# Fitting a nanobody to an AbrB family regulator

An arginine on one of the target's strands stands out at this site, surrounded by side chains from the nanobody's framework and binding loops (CDRs). The target is an archaeal AbrB family transcriptional regulator, or possibly one domain of it. All structures and binding outcomes here are computed, not measured.

Target sequence: MRISEIARIDSRGRILIPSSVRSTLGLREEAYVMLIADLESREIRLIPFADPEAQLYELRILMNDIPGALAKAATKLAEIGVDLLSTQSRTIYRGRLAEWYAVVDLSKCKVKAEALEAKLTGEGVARKVEVKKLTP

Starting nanobody: EVQLAESGGGLVEPGGSLRLSCAASGRTEGIATLGWGRQAPGKQRELVATIFSDGITNYVDSVKGRFTISRDNAKNTVYLQMNSLKPEDTAVYYCNAVYVGPSFDPKESWGQGTQVTVSS

Numbering runs sequentially along each chain rather than by an antibody scheme, and that arginine is target R96. Every edit is in the binder, and each trial builds on, and is compared with, the best design so far.

## The loops around target R96 and R127

Q: Binder A32 rests against target R127, T33 against target R96, and V100 against target L62 and K128. What happens to predicted binding if we go with A32Q, T33Y and V100M?

A: It gets far weaker, and the complex cannot be modelled reliably. All three side chains grow, so crowding is plausible, but no single edit can be blamed.

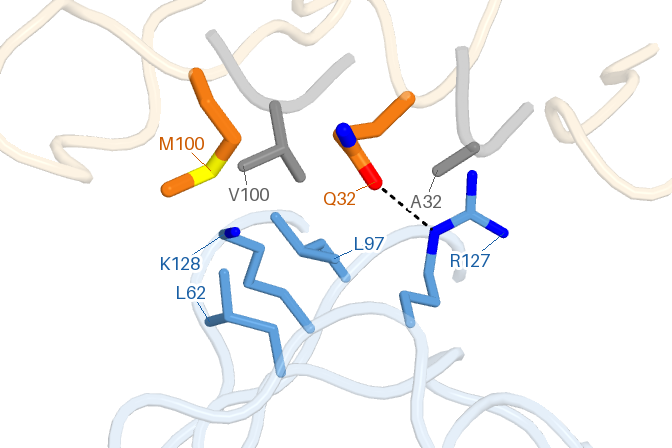
V100M and A32Q near target L62, L97, R127 and K128, with old side chains gray, new ones orange and target residues blue. Here and below, any dashes link polar atoms that lie close in one sampled model; a bond that most other predictions lack is treated as absent in the text.

Q: Binder T33 lies against target R96. Verdict on T33Q alone?

A: Strongly detrimental in the prediction, with no dependable placement. Glutamine, like tyrosine, is larger than threonine, suggesting that space beside R96 is limited.

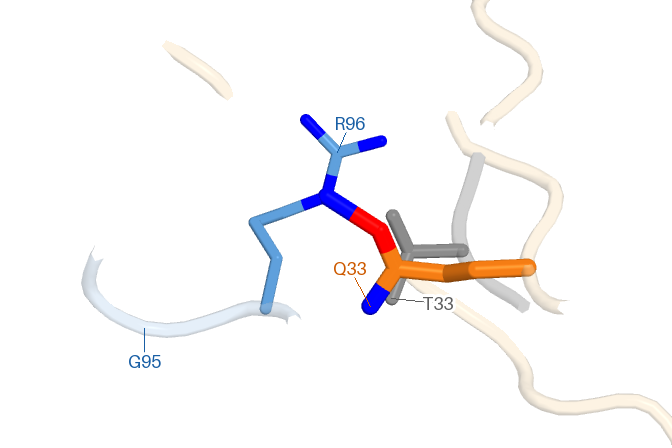
T33Q with target G95 and R96.

Q: Binder E29 has no lasting target contact, A32 meets target R127, and N58 grazes target I66 and G95. Is the E29D, A32F, N58D variant predicted to hold on as well as before?

A: Yes, and even better, so all three edits are carried forward. F32 spreads across target L62, M63, N64, L97 and R127, and binder D54 gains a hydrogen bond to N64. Neither new aspartate keeps a steady contact. The ring may fill a partly hydrophobic hollow, though this trial cannot apportion credit.

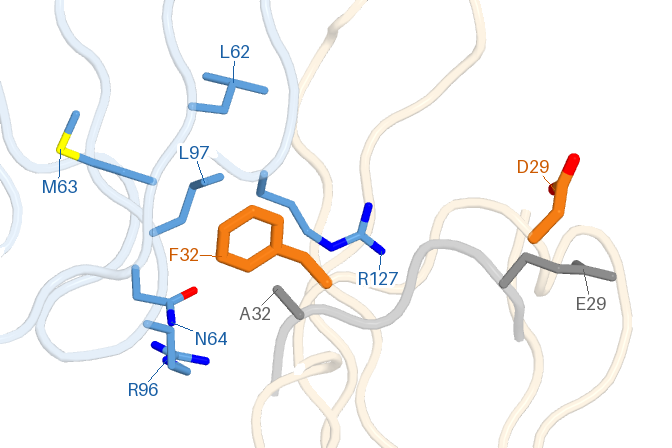
A32F and E29D with target L62, M63, N64, L97 and R127.

Q: Binder S53 hydrogen-bonds to target R127, P106 sits against target I92 and L97, and E108 touches target Y93 and forms a salt bridge with R96. What happens to modelled binding with S53D, P106V and E108T?

A: It weakens greatly, and no trustworthy arrangement emerges. Losing the charge pair or proline's rigidity could matter, as could the new aspartate.

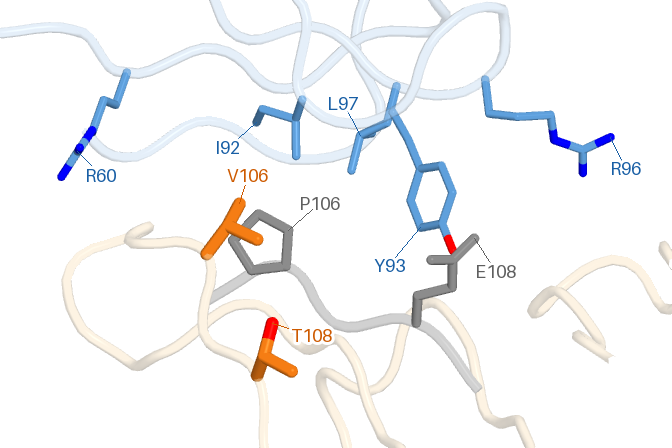
P106V and E108T with target I92, Y93, R96 and L97.

Q: Binder F104 covers target R60, L62, K128, V129 and E130, and its backbone hydrogen-bonds to R60. Verdict on F104M?

A: Neutral for predicted binding, so F104 stays. Methionine keeps the same contacts, suggesting that a large nonpolar side chain suffices here without a ring.

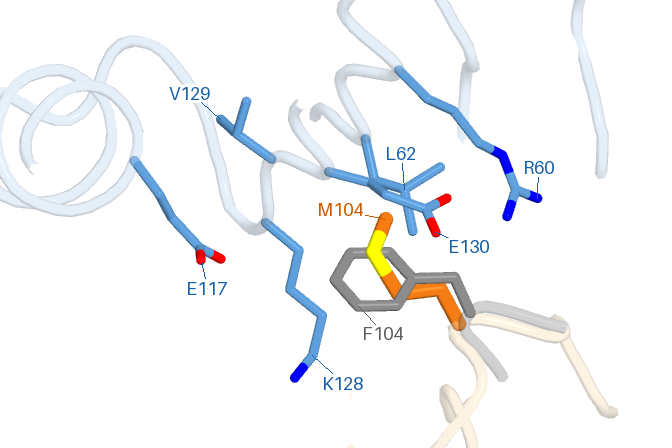
F104M with target R60, L62, K128, V129 and E130.

Q: Binder S53 makes a hydrogen bond to target R127. Is the S53G variant expected to hold on as well as before?

A: Yes, and better, so G53 is carried forward. Glycine only brushes R127, so contacts do not explain the gain. Its backbone freedom may let CDR2 settle more comfortably.

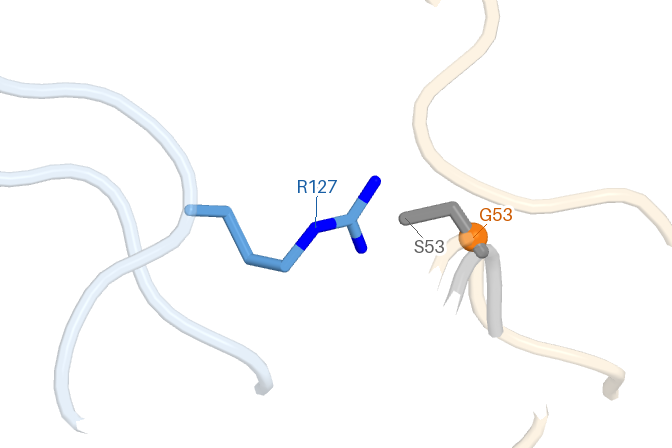
S53G with target R127.

## The surface around target L62, N64 and L97

Q: Binder F32 now touches target L62, M63, N64, R96, L97 and R127, with a backbone hydrogen bond to R127. What happens to predicted binding if we go with F32Y?

A: It gets far weaker. Tyrosine adds hydrogen bonds to N64 and to the backbone of M63 and N64, but loses touch with L62 and R96. Accommodating the hydroxyl probably shifts the ring, at a cost the new bonds cannot repay.

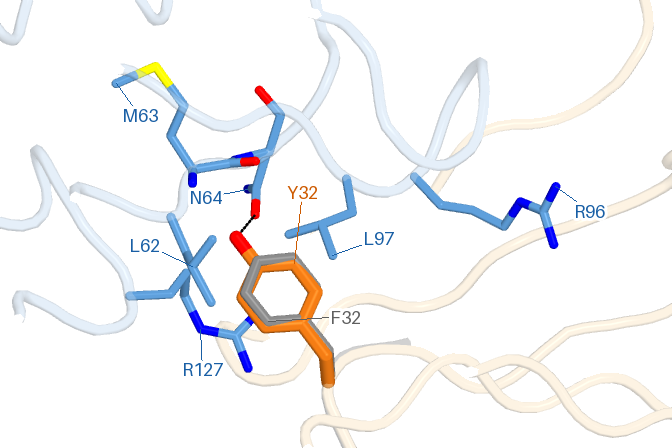
F32Y with target L62, M63, N64, L97 and R127.

Q: Binder I31 grazes target R127, F32 spans the surface from target L62 to R127, and D54 hydrogen-bonds to target N64. Verdict on I31L, F32I and D54L?

A: Strongly detrimental by prediction, with no reliable complex to inspect. The ring and a hydrogen-bonding side chain disappear together, so the cause stays uncertain.

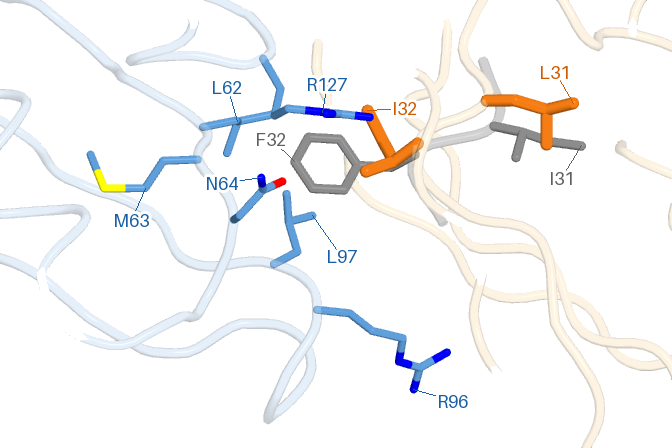
F32I and I31L with target L62, M63, N64, L97 and R127.

Q: Binder F32 reaches target L62, M63 and N64 as well as R96, L97 and R127. Is the F32L variant predicted to hold on as well?

A: No, it holds on less well. Leucine retains only L97 and R127, backbone bond included. Binder P106 picks up L62, while V100 loses L62 and K128. Hydrophobicity without the ring's reach seems insufficient.

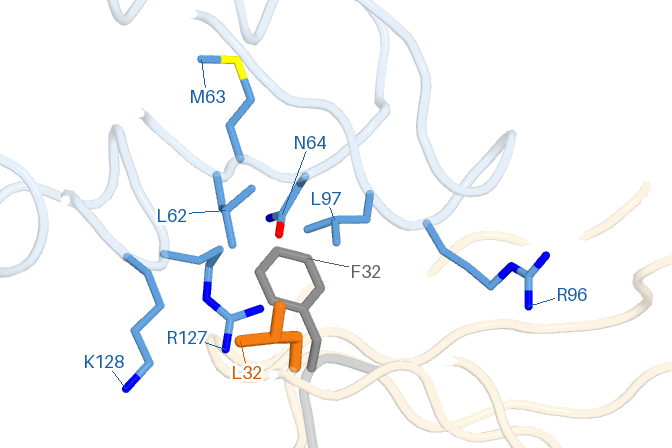
F32L with target L62, M63, L97, R127 and K128.

Q: Starting again from binder F32 and those same contacts, what happens to computed binding with F32S?

A: It gets weaker. Serine only skims target L97 and R127, probably leaving the ring's space unfilled.

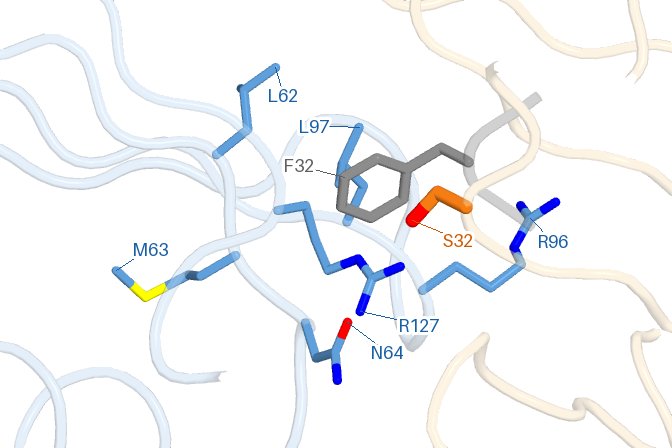
F32S with target L62, M63, N64, L97 and R127.

## The CDR2 flank and the centre of the site

Q: Binder T57 makes no steady contact with the target. Verdict on T57I?

A: Beneficial in the prediction, and I57 is carried forward. It makes no steady contact either, although binder D54 now leans against target R127. The effect is presumably indirect, perhaps through the shape of CDR2.

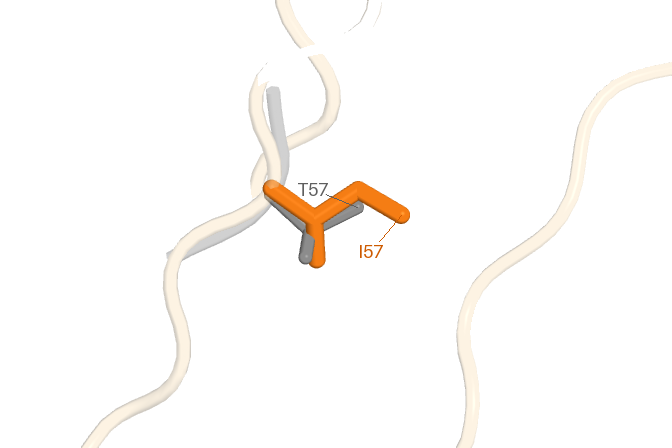
T57I, with no target residue close enough to be drawn.

Q: With I57 in place, binder F32 touches target L62, M63, L97 and R127 and keeps its backbone bond to R127. Is the F32L variant expected to hold on as well in this setting?

A: No, it again holds less well. Leucine keeps just L97 and the backbone bond, and binder P106 again meets L62. The repeat supports the inference that leucine covers too little.

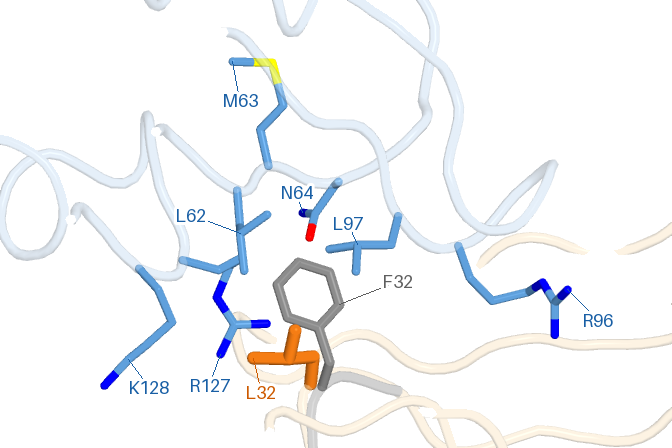
F32L with target L62, M63, L97 and R127.

Q: Binder V98 nestles against target Y93, R96 and L97. What happens to predicted binding if we go with V98Q?

A: It falls sharply, and the binder cannot be placed with confidence. A longer, polar side chain probably fits badly among a ring, a leucine and arginine's hydrocarbon stem.

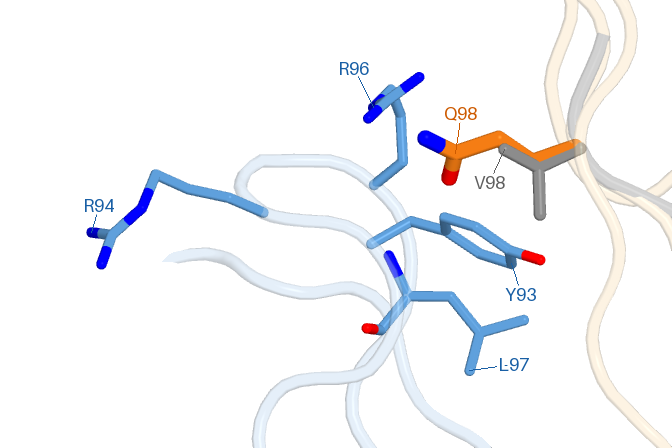
V98Q laid onto the earlier design's pose, with target Y93, R94, R96 and L97.

Q: Binder F32 lies against target L62, M63, L97 and R127. Verdict on restoring the original alanine with F32A?

A: Detrimental to predicted binding. Alanine just grazes L97, binder D54 loses R127, and P106 gains L62. This reversal isolates position 32 and shows that phenylalanine itself contributes, probably by filling space.

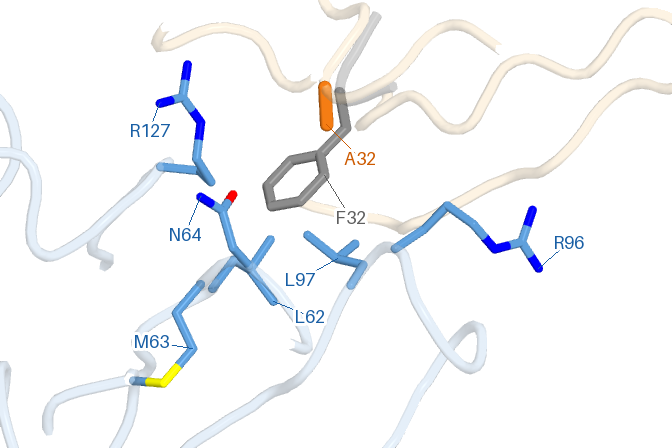
F32A with target L62, M63, N64, L97 and R127.

Q: Binder F32 borders positively charged target R127 as well as L62, M63 and L97. Is the F32D variant predicted to hold on as well?

A: No, far less well. Aspartate forms a salt bridge with R127 but gives up the ring's contacts. Binder L47 and F52 gain target G95, and binder N96 presses against target R96. The charge pair apparently cannot offset lost packing and a carboxylate in nonpolar surroundings.

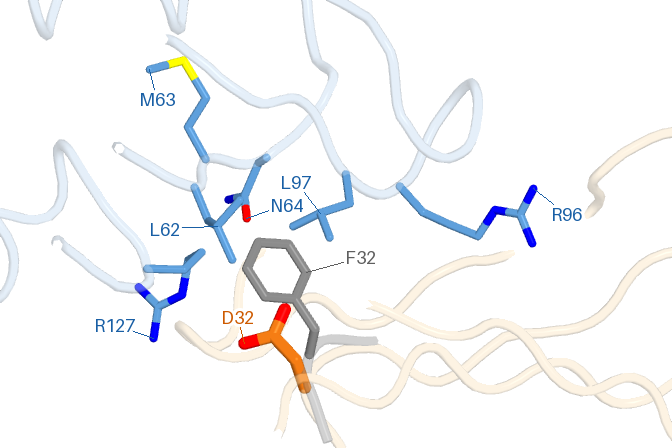
F32D with target L62, M63, L97 and R127.

## CDR2 beside target N64

Q: Binder D54 hydrogen-bonds to target N64 and rests against R127. What happens to modelled binding with D54W?

A: It gets weaker. Tryptophan lies along target G122, E123, G124 and R127, and binder F52 gains target G95, but the N64 bond is gone. Added surface seems a poor substitute for that bond and for a negative charge near R127.

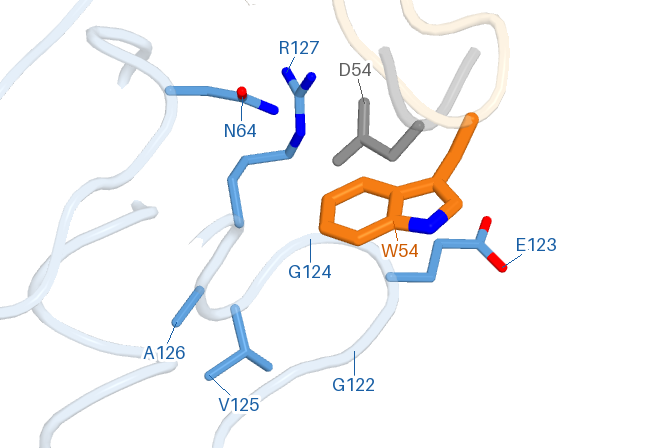
D54W with target N64, G122, E123, G124 and R127.

Q: Binder D54 links target N64 and R127. Verdict on D54Q?

A: Detrimental, according to the prediction. Glutamine merely brushes target T121 and G124, while binder F52 again gains target G95. Polarity alone appears insufficient; aspartate's short reach or charge probably matters.

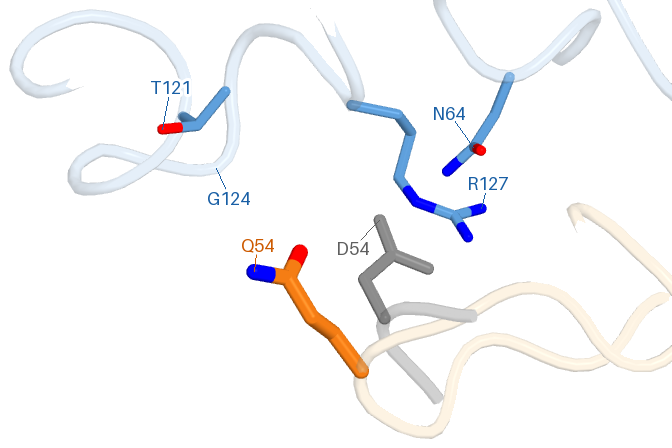
D54Q with target N64, T121, G124 and R127.

Q: Binder F32 covers target L62, M63, L97 and R127, F52 meets target N64, I66 and R96, and G53 grazes target R127. Is the F32I, F52Y, G53S variant expected to hold on as well?

A: No, far less well, and no credible complex results. Removing the ring at 32 and restoring S53 both run against earlier preferences, so F52Y cannot be judged separately.

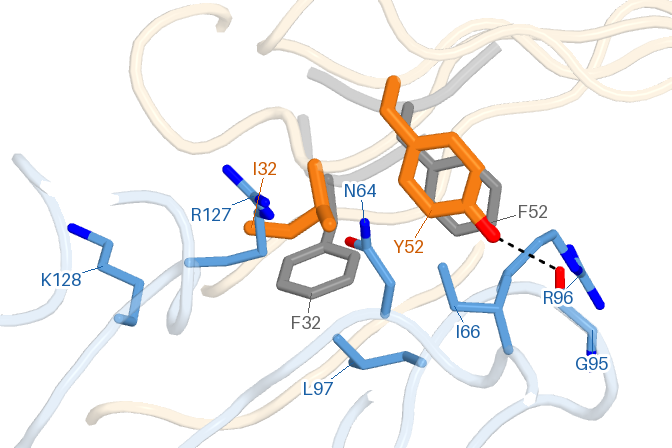
F52Y and F32I with target N64, I66, R96, L97 and R127.

## What the target asks of a binder

The best design overall carries E29D, A32F, S53G, T57I and N58D. It is predicted to bind far better than the start, with moderate confidence in the modelled interface.

Final nanobody: EVQLAESGGGLVEPGGSLRLSCAASGRTDGIFTLGWGRQAPGKQRELVATIFGDGIIDYVDSVKGRFTISRDNAKNTVYLQMNSLKPEDTAVYYCNAVYVGPSFDPKESWGQGTQVTVSS

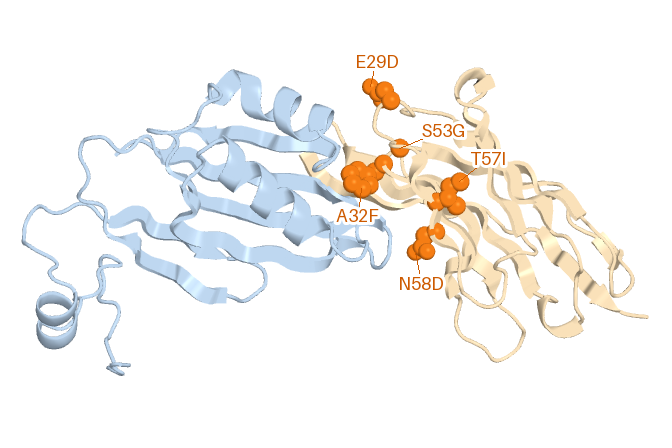
The whole final complex, with the target pale blue, the binder pale orange and side chains that differ from the start as orange spheres.

The predictions favor phenylalanine at binder position 32, against target L62, M63, L97 and R127, and aspartate at 54, between target N64 and R127. Around target R96 they favor compact T33 and V98. Binder L47, F52, N96 and E108 also contact that arginine, and P106 meets target I92, Y93 and L97, though none of these was changed alone. Position 104 accepts phenylalanine or methionine. Glycine at 53 and isoleucine at 57 help, probably by shaping CDR2, while the value of D29 and D58 is unresolved.

The predictions argue against glutamine at 33 or 98, tryptophan or glutamine at 54, and smaller side chains at 32. Above all, they discourage trading phenylalanine's fit there for a new hydrogen bond or salt bridge.